# Case Study: A Minibinder Against the Universal Stress Protein UspA

The target is the universal stress protein UspA from Acidimicrobiales, shown here as a sequence that may be only one domain of it.

Target sequence: MSEIVIVGAVDTETANMAVDRAAHVAAALGAKLVVVTAYGDDDVEEVGVGSDTYLISTAEVADSFAEQTAARLQATHSIECVAVAQRGKPDDVILDAAKRFEATLIVVGNVRMQGAARLFGSVGNDVTHHAPCDVLVVKTS

Starting binder sequence: MKMLVKGNRARMVFSENGKTLRVIVQAESPLTKEQIERVKKVGEELAEYVKSKGIPFNEARLFIFVFKDDIIVVRLRRGEELIYAKKIN

Co-folded model of the target and the binder:
């Protein structure tokens, strides 16, 4: 029976720092790492190649990104890593995953939202206030 | 098997009994001809693996990631359950 660590993933350098730290901590604890990605309700991305176009849902994009992150960590760390994509606001998705997986640790970065970017895994009042377990804040800046 | 390649991404589709297995391929750089052939073979082997485990094709999700130095990572999932994972050099 191993501990479970939750970390949020989004495609930014600062989020990758938190993810890599979470993988390191999970490896040190012999824990399973659950990488979660949040997505919204309503976007279908149109991707074109010449005259061909394809529709990719935001759920598929999020799922693929979470799996890519898990695969990267699997290639670089010796840990059990699971990838989850879930609809919802980032904080809600993290808290829900922590409850579902009975996690003992949530890892977030300390980077605040800037510009148009929303950084999944950033410290938020909701996560630290409502977490069902310990929260580790990673200095990413 | 049907395959579409676009730069650093590819998709493969396998069919069995009217059900489809979608294979998502992602690389860090545009896929080379050699990498495309390796990925095809890996995909074919894993489609046979899914079949051999009695998993309906539409319930499985297969991911193939190509990293630097031709390291390939395979992840096979049924829902949220990771069924198979392997690093190939």
């Amino acid at each position: 029976m191993s501990e479970i660590v939750i970390v949020g993933a989004v495609d930014t350098e600062t989020a990758n720092m938190a993810v890599d730290r979470a993988a390191h901590v999970a490896a040190a604890l012999g824990a399973k790492l659950v990488v979660v990605t949040a997505y919204g309700d309503d976007d279908v991305e149109e991707v074109g190649v010449g005259s061909d176009t394809y529709l990719i849902s935001t759920a598929e994009v999020a799922d693929s990104f979470a799996e890519q992150t898990a695969a990267r960590l699997q290639a670089t760390h010796s840990i059990e890593c699971v990838a989850v994509a879930q609809r919802g606001k980032p904080d809600d998705v993290i808290l829900d995953a922590a409850k579902r997986f009975e996690a003992t640790l949530i890892v977030v970065g300390n980077v605040r939202m800037q510009g148009a970017a929303r950084l999944f895994g950033s410290v938020g009042n909701d996560v630290t206030h409502h977490a069902p377990c310990d929260v580790l804040v990673v200095k990413t800046s | 098997m049907k395959m579409l390649v676009k730069g650093n991404r590819a998709r493969m589709v396998f069919s069995e009994n009217g059900k489809t297995l979608r294979v998502i391929v992602q690389a860090e750089s545009p896929l080379t001809k050699e990498q495309i052939e390796r990925v095809k073979k890996v995909g074919e082997e894993l489609a046979e693996y899914v079949k051999s485990k009695g998993i309906p094709f539409n319930e499985a999700r297969l991911f193939i990631f190509v990293f630097k130095d031709d390291i390939i990572v395979v992840r096979l999932r049924r829902g949220e359950e990771l069924i198979y994972a392997k690093k190939i050099n």

Every structure and every verdict on binding below was computed, and none has been measured at the bench.

## 1. A85H

The first variant replaced A85, on the binder's sixth strand, with histidine. The alanine is a small side chain, and it only grazed Q74 on one of the target's helices.

The change was expected to help, by a clear margin, and it was carried forward into the working design. H85 now rested firmly against the target's Q74. Elsewhere, the binder's R11 gained a salt bridge with the target's E60, while F67 and V73 each gave up one helix contact. The likely reason is size: histidine can cover a polar neighbor that alanine is too short to reach.

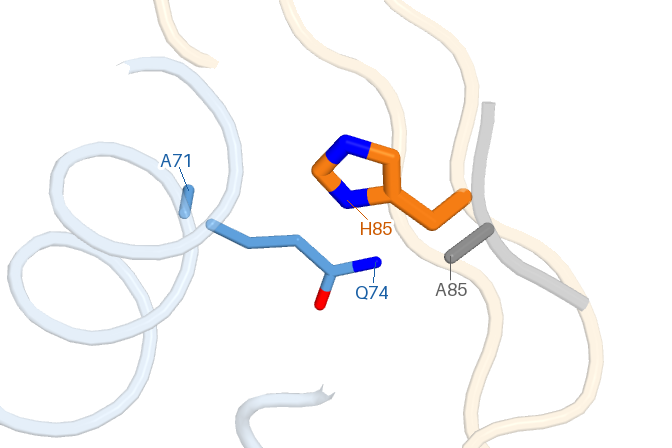
A85H in close-up, with the old side chain in gray, the new one in orange, and the target's A71 and Q74 in blue. Throughout, dashed lines are the polar contacts of just the one model drawn; some don't hold up in repeat predictions, and the text doesn't count them.

## 2. R75L

R75 sits on the binder's fifth strand and was one of its busiest residues. It formed a salt bridge with the target's E67, hydrogen bonds to Q74 and to the backbone of C81, and contacts with E67, A70 and A71. This variant put leucine there.

The predicted effect was neutral, with the variant about level with the working design, which stayed as it was. The binder had moved to a different pose, in which L75 lay against the target's V47 and Y54. Leucine cannot form a salt bridge, but it suits greasy and aromatic neighbors, so the new pose may have offset what was lost.

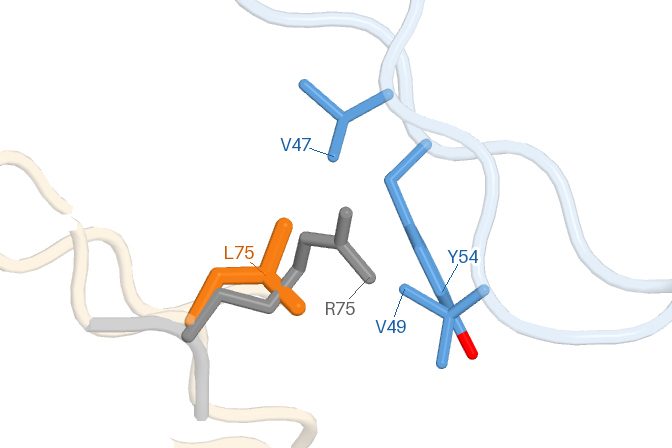
R75L, with the old binder laid onto the new pose and the target's V47, V49 and Y54 drawn.

## 3. L4F+K87E

Two changes came together here. L4, on the first strand, rested against the target's Y54 and became phenylalanine. K87, on the sixth strand, made only a marginal contact with the target's A75 and became glutamate.

The pair was expected to help clearly, and both changes joined the working design. F4 now touched V47, D52, T53 and Y54 of the target, and E87 sat against A75. The binder's R22 also gained contact with Y54, and its Q26 gained a hydrogen bond to S64. The larger aromatic ring at position 4 probably contributed by covering more surface, but this variant cannot divide the credit between the two changes.

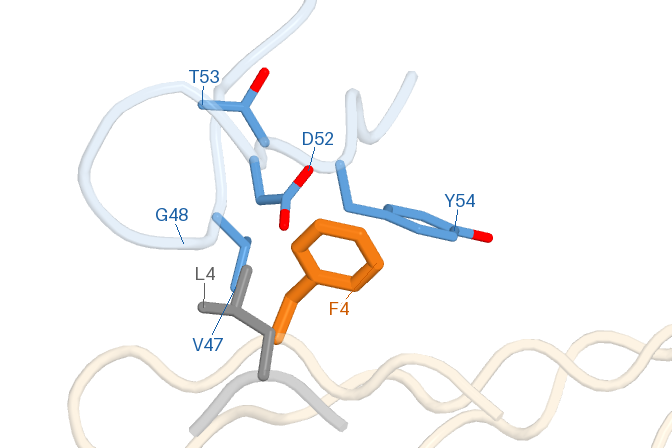
L4F, with the target's V47, G48, D52, T53 and Y54 drawn.

## 4. R22E+F63D

This variant placed an acid at two positions. R22, on the third strand, touched the target's Y54 and hydrogen-bonded to it. F63, on the fourth strand, lay against the target's E67.

Together the changes were expected to hurt badly, and neither was kept. The model gave no trustworthy placement for the variant, so its new contacts cannot be read. A plausible cause is charge: this part of the target carries E60, D63 and E67, which would repel added acids. How much each change contributed is unknown.

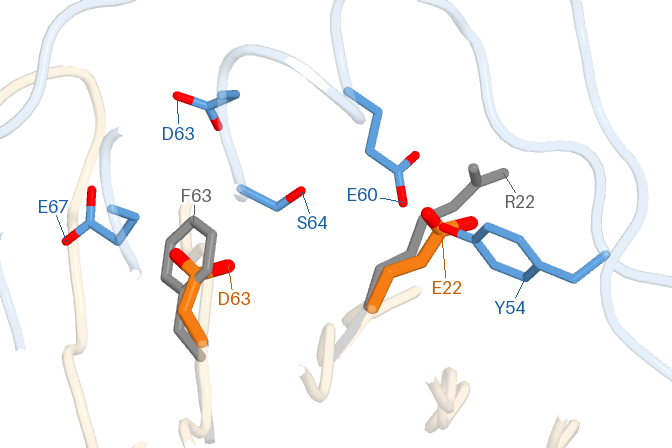
R22E and F63D, with the variant laid onto the earlier design's pose and the target's Y54, E60, D63, S64 and E67 drawn.

## 5. R75L

The leucine change at position 75 was tried again, now on a working design that carried H85, F4 and E87. R75 still held its salt bridge with the target's E67, its hydrogen bonds to Q74 and the C81 backbone, and its contacts along the helix.

This time the change was expected to hurt severely, and R75 stayed. The pose shifted again, and L75 met the same two target residues, V47 and Y54. Leucine's lack of charge and polarity explains the lost bonds. The contacts of L75 do not show why the penalty was so much larger than before, though the altered background may matter.

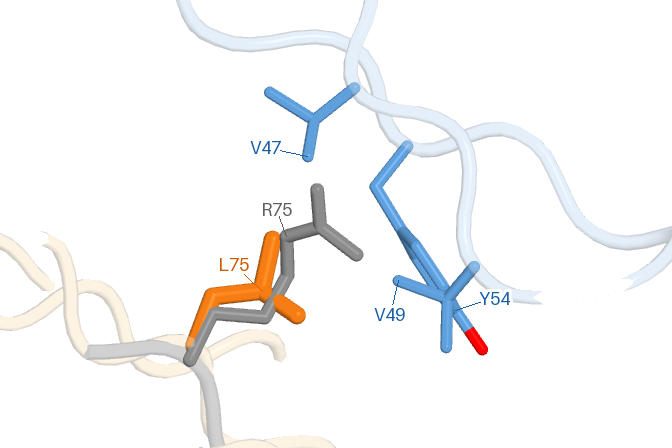
R75L in the later background, with the old binder laid onto the new pose and the target's V47, V49 and Y54 drawn.

## 6. I24M

I24 lies on the binder's third strand, where it rested against the target's E60. The variant exchanged it for methionine, which is also nonpolar but longer and more flexible.

The change was expected to hurt, plainly though not drastically, so isoleucine remained. M24 turned up against the target's I56 instead of E60. Q26 gained contact with Q68, but K2 lost its salt bridge with D52, and both V13 and R22 lost contact with Y54. The longer side chain may have disturbed its surroundings, which would fit these scattered losses.

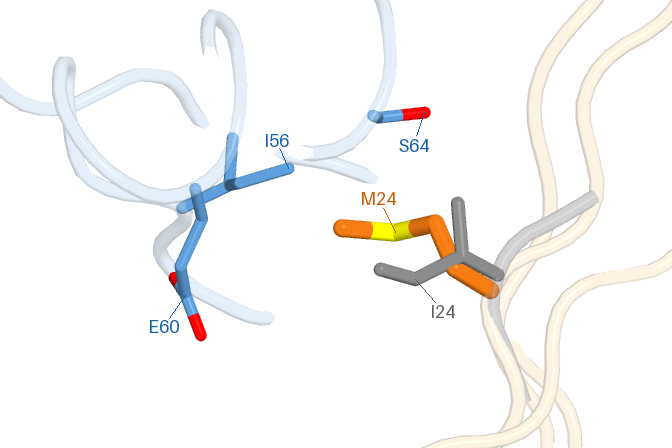
I24M, with the target's I56, E60 and S64 drawn.

## 7. R75W

Position 75 on the fifth strand came up once more, this time with tryptophan. The arginine it replaced was paired with the target's E67, hydrogen-bonded to Q74 and the C81 backbone, and in contact with A70 and A71.

The variant was expected to hurt badly, and the working design did not change. No reliable pose emerged, so the position of W75 is uncertain. Tryptophan is large and uncharged, and it cannot replace the salt bridge to E67, which is the most likely source of trouble.

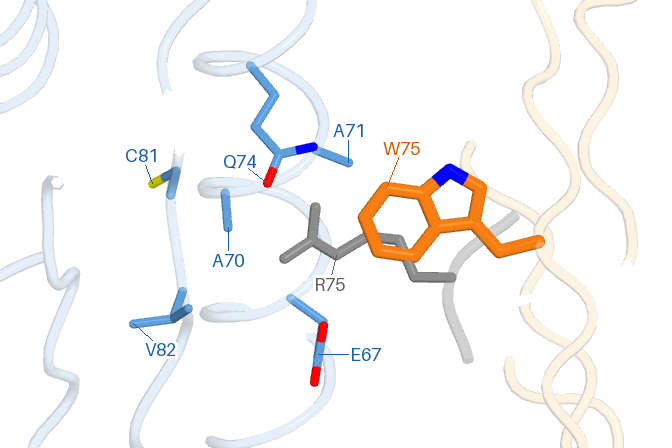
R75W, with the target's E67, A70, A71, Q74, C81 and V82 drawn.

## 8. E28A

E28 sits in a loop of the binder, at the margin of the interface, with only a slight contact to the target's Q68. The variant trimmed it to alanine.

Despite that modest role, the change was expected to hurt severely, and E28 was retained. The variant had no dependable pose, and the contacts of the old residue do not account for so large a loss.

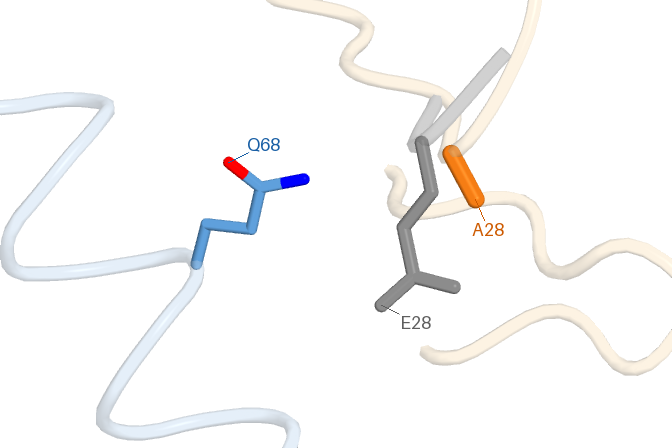
E28A, with the variant laid onto the earlier design's pose and the target's Q68 drawn.

## 9. I24D

Here the third-strand isoleucine, which lay against the target's E60, became aspartate. That exchanged a greasy side chain for a shorter, negatively charged one.

The change was expected to hurt badly and was dropped. Its placement could not be predicted with confidence, so there are no new contacts to describe. Like charges offer a simple explanation, since an acid at position 24 would face the target's own acid at E60.

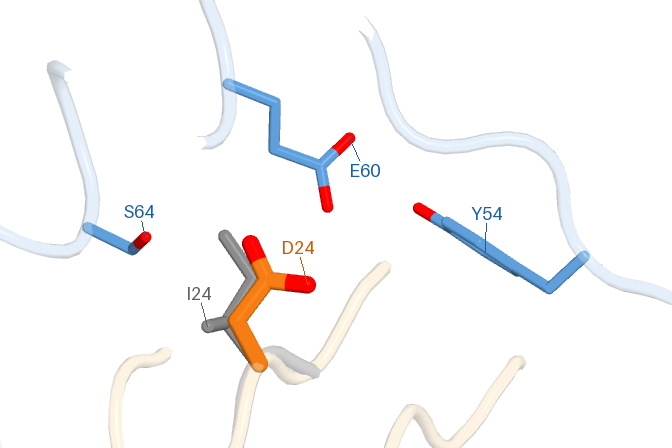
I24D, with the variant laid onto the earlier design's pose and the target's Y54, E60 and S64 drawn.

## 10. R77H

R77, on the binder's fifth strand, formed salt bridges with two acids on the target, D63 and E67. The variant replaced it with histidine.

It was expected to hurt severely, and the arginine stayed in the working design. The predicted pose was too uncertain to show what H77 might touch. Histidine is shorter than arginine and mostly uncharged at neutral pH, so it is probably a poor partner for two acids.

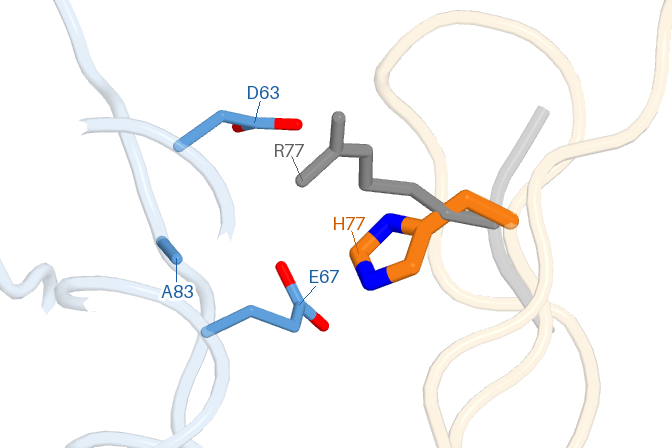
R77H, with the variant laid onto the earlier design's pose and the target's D63, E67 and A83 drawn.

## 11. R22L

On the third strand, R22 hydrogen-bonded to the target's Y54 and rested against its ring. This variant tested leucine there, without any second change.

It was expected to make no real difference, and the working design kept its arginine. L22 still lay against Y54. The binder's V5 gained a backbone-to-backbone hydrogen bond with the target's G48, while K2 lost its salt bridge with D52 and I24 lost contact with E60. Leucine can keep the nonpolar part of the Y54 contact, which may be why losing the hydrogen bond cost so little.

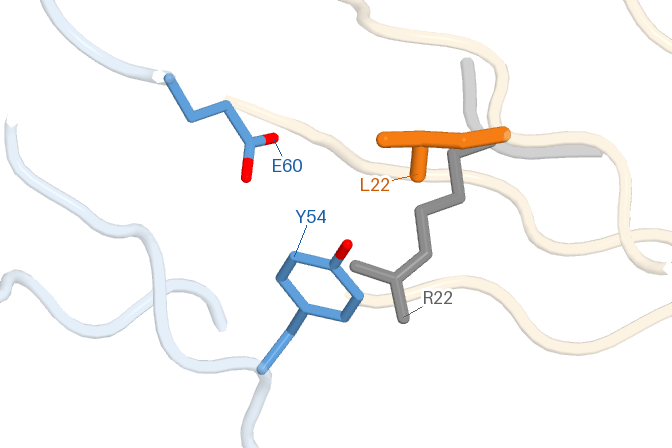
R22L, with the target's Y54 and E60 drawn.

## 12. F63L+R75T

Two neighboring strands changed at once. F63, on strand four, rested against the target's E67. R75, on strand five, bridged to that same E67, hydrogen-bonded to Q74 and the C81 backbone, and touched A70 and A71. They became leucine and threonine.

The pair was expected to hurt badly, and neither change was carried forward. No firm pose was found for either new residue. Threonine is short and uncharged, so the salt bridge to E67 could not survive, but the share due to F63L cannot be separated out.

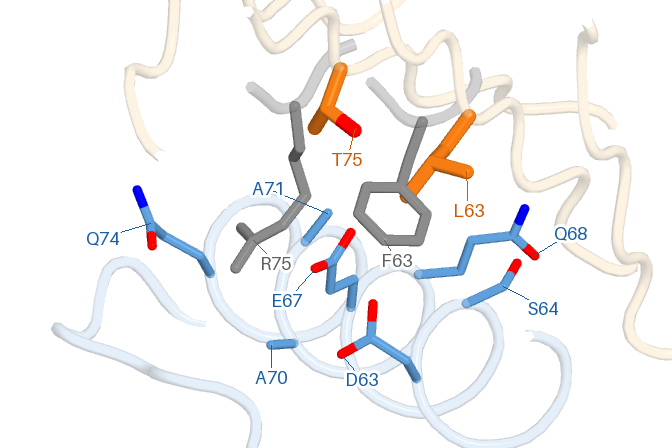
F63L and R75T, with the target's D63, S64, E67, Q68, A70, A71 and Q74 drawn.

## 13. Q26N

Q26, on the binder's third strand, formed hydrogen bonds to the target's S64 and Q68. The variant replaced it with asparagine, which carries the same amide group on a shorter side chain.

This was expected to help clearly, and N26 entered the working design. The new residue made the same two hydrogen bonds, to S64 and Q68. The contact pattern therefore shows that the amide's role was preserved, but it does not explain the gain.

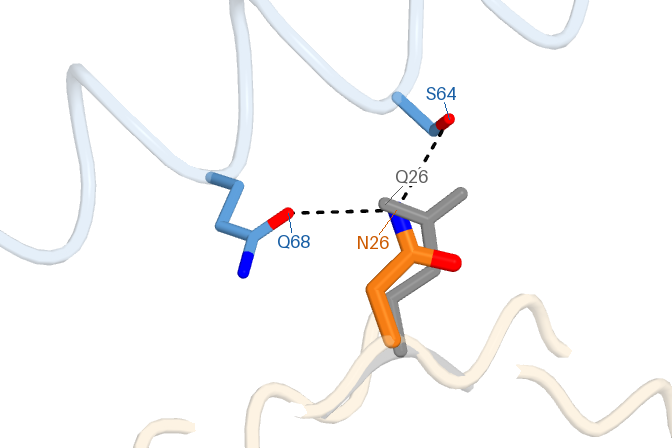
Q26N, with the target's S64 and Q68 drawn.

## 14. K6N+R75H

K6, on the first strand, formed a salt bridge with the target's E45 and touched V47. R75 held its usual place on the fifth strand, bonded to E67, Q74 and the C81 backbone. The variant made them asparagine and histidine.

Together they were expected to hurt severely, and both original residues stayed. The model did not settle on a credible pose. Asparagine has no charge and histidine carries little at neutral pH, so both salt bridges were probably weakened or lost, though the two effects cannot be told apart.

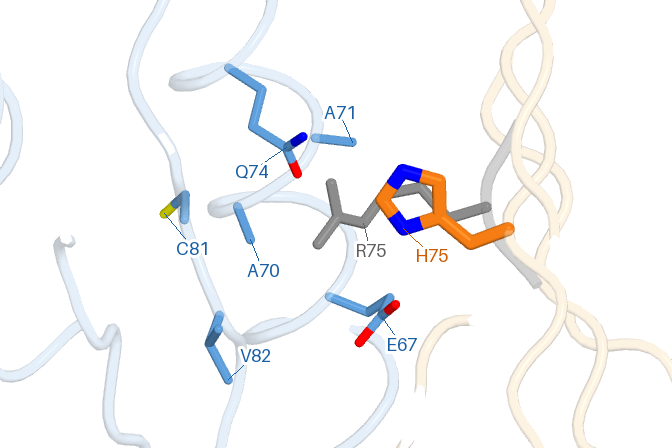
R75H, with the target's E67, A70, A71, Q74, C81 and V82 drawn.

## 15. F65S

F65 is on the binder's fourth strand, where its ring covered E67, Q68 and A71 on the target's helix. The variant cut it down to serine.

The change was expected to hurt badly, and phenylalanine was kept. S65 made only faint contact with Q68 and A71. H85 gained a hydrogen bond to Q74, but N26 lost its bond to S64, and F4 and K6 both came away from V47. Serine is small and polar, so it likely left uncovered the surface that the aromatic ring had filled.

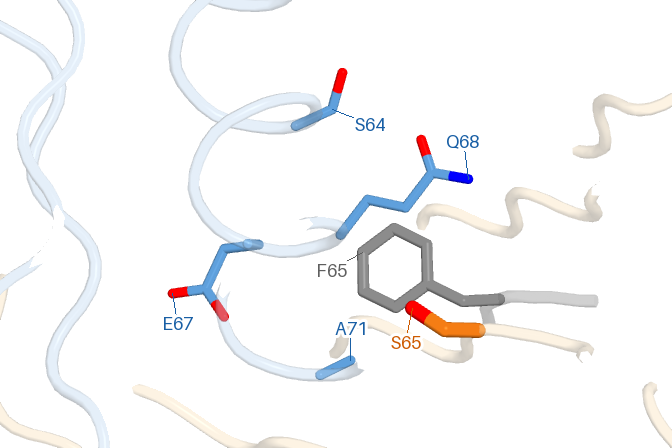
F65S, with the target's S64, E67, Q68 and A71 drawn.

## 16. R9V+R11V

Both changes fell on the second strand. R9 formed a salt bridge with the target's E45. R11 formed one with E60 and also lay against Y54 and I56. Each arginine became valine.

The pair was expected to hurt severely, and the working design kept both arginines. V9 settled against V47, and V11 against V47 and Y54. These nonpolar contacts came with the loss of both salt bridges, and K6 lost its own bridge to E45 as well. Valine cannot pair with an acid, which is the probable reason, though the two positions were not tested separately.

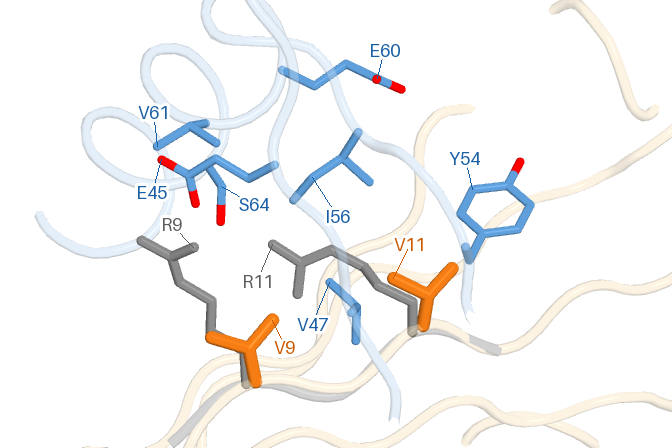
R9V and R11V, with the target's E45, V47, Y54, I56, E60, V61 and S64 drawn.

## 17. V5L+N26H

V5, on the first strand, had only a glancing contact with the target's V47 and became leucine. N26, on the third strand, hydrogen-bonded to S64 and Q68 and became histidine.

This combination was expected to hurt badly, and neither change was adopted. L5 touched V47 as lightly as before. H26 kept a hydrogen bond to Q68 and rested against it, but the bond to S64 was gone, and the binder's F63 also lost contact with S64. The bulkier ring at position 26 may fit less well than the compact amide, although V5L could have contributed.

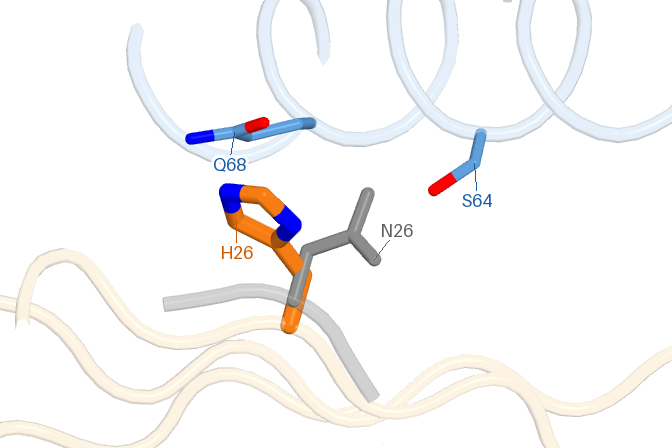
N26H, with the target's S64 and Q68 drawn.

## 18. F4L

This variant returned position 4, on the first strand, to leucine. F4 had been touching the target's V47, D52, T53 and Y54.

The change was expected to hurt, to a plain rather than drastic degree, so F4 stayed. L4 kept D52, T53 and Y54 but lost V47. Other contacts went too: K6 with E45, R11 with I56, and I24 with E60. Leucine is smaller and lacks an aromatic ring, which probably leaves this patch less well covered.

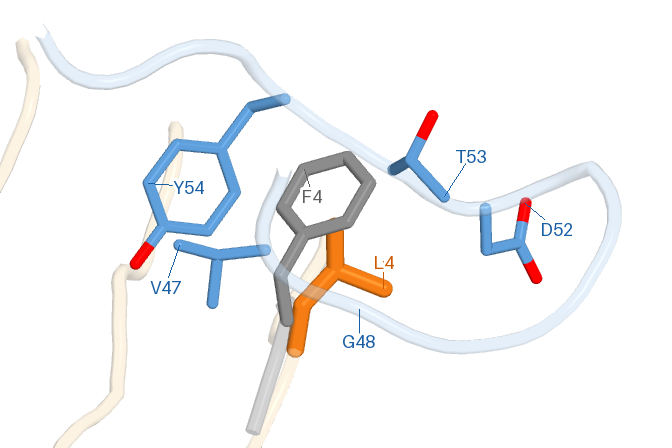
F4L, with the target's V47, G48, D52, T53 and Y54 drawn.

## 19. F63M

F63, on the fourth strand, lay against S64 and E67 of the target. Here methionine replaced it with no accompanying change.

It was expected to hurt severely, and the working design was left unaltered. M63 still touched E67 but no longer reached S64. Methionine is nonpolar but has no ring, so the aromatic group itself may matter here.

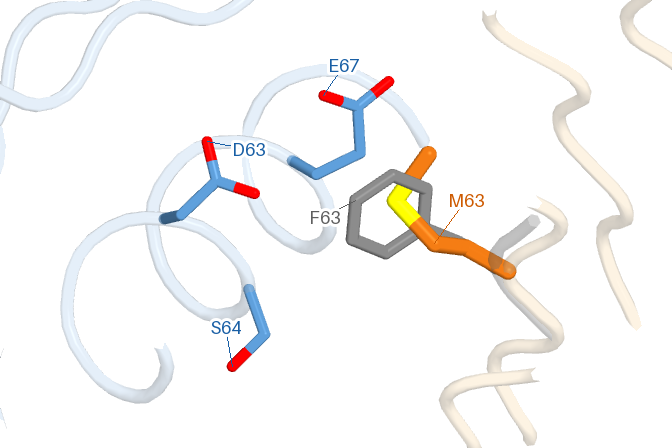
F63M, with the target's D63, S64 and E67 drawn.

## The final design

The overall best was the working design after Q26N, which carries L4F, Q26N, A85H and K87E. It is predicted to bind far better than the starting binder.

Final binder sequence: MKMFVKGNRARMVFSENGKTLRVIVNAESPLTKEQIERVKKVGEELAEYVKSKGIPFNEARLFIFVFKDDIIVVRLRRGEELIYHKEIN

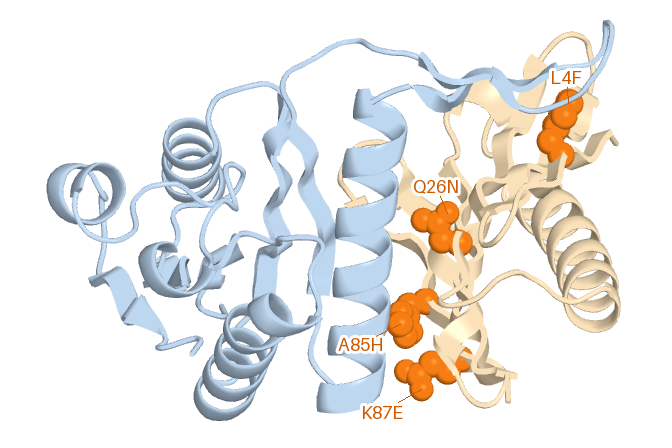
The whole final complex, with the target in pale blue, the binder in pale orange, and the side chains that differ from the start as orange spheres.

## What this target wants from a binder

The predictions favor a binder that matches the target's acids with arginines and covers the surface between them with aromatic rings. Arginine at 77 is favored opposite D63 and E67. Arginine at 75 is favored too, since most replacements there were expected to hurt badly, although leucine once came out neutral and two others were tested only in pairs. K6, R9 and R11 appear to serve E45 and E60, but they were changed only in combinations.

Phenylalanine is favored at 4, 63 and 65, where smaller or ringless side chains were expected to cost binding. Isoleucine is favored at 24, asparagine at 26 and histidine at 85. Glutamate at 87 arrived alongside L4F, so its own value is unproven. Position 22 seems more tolerant, as leucine matched arginine there. E28 is best left alone, even though its contacts do not say why.

What the predictions advise against is new negative charge facing E60, D63 and E67, and small or uncharged replacements where an arginine meets an acid.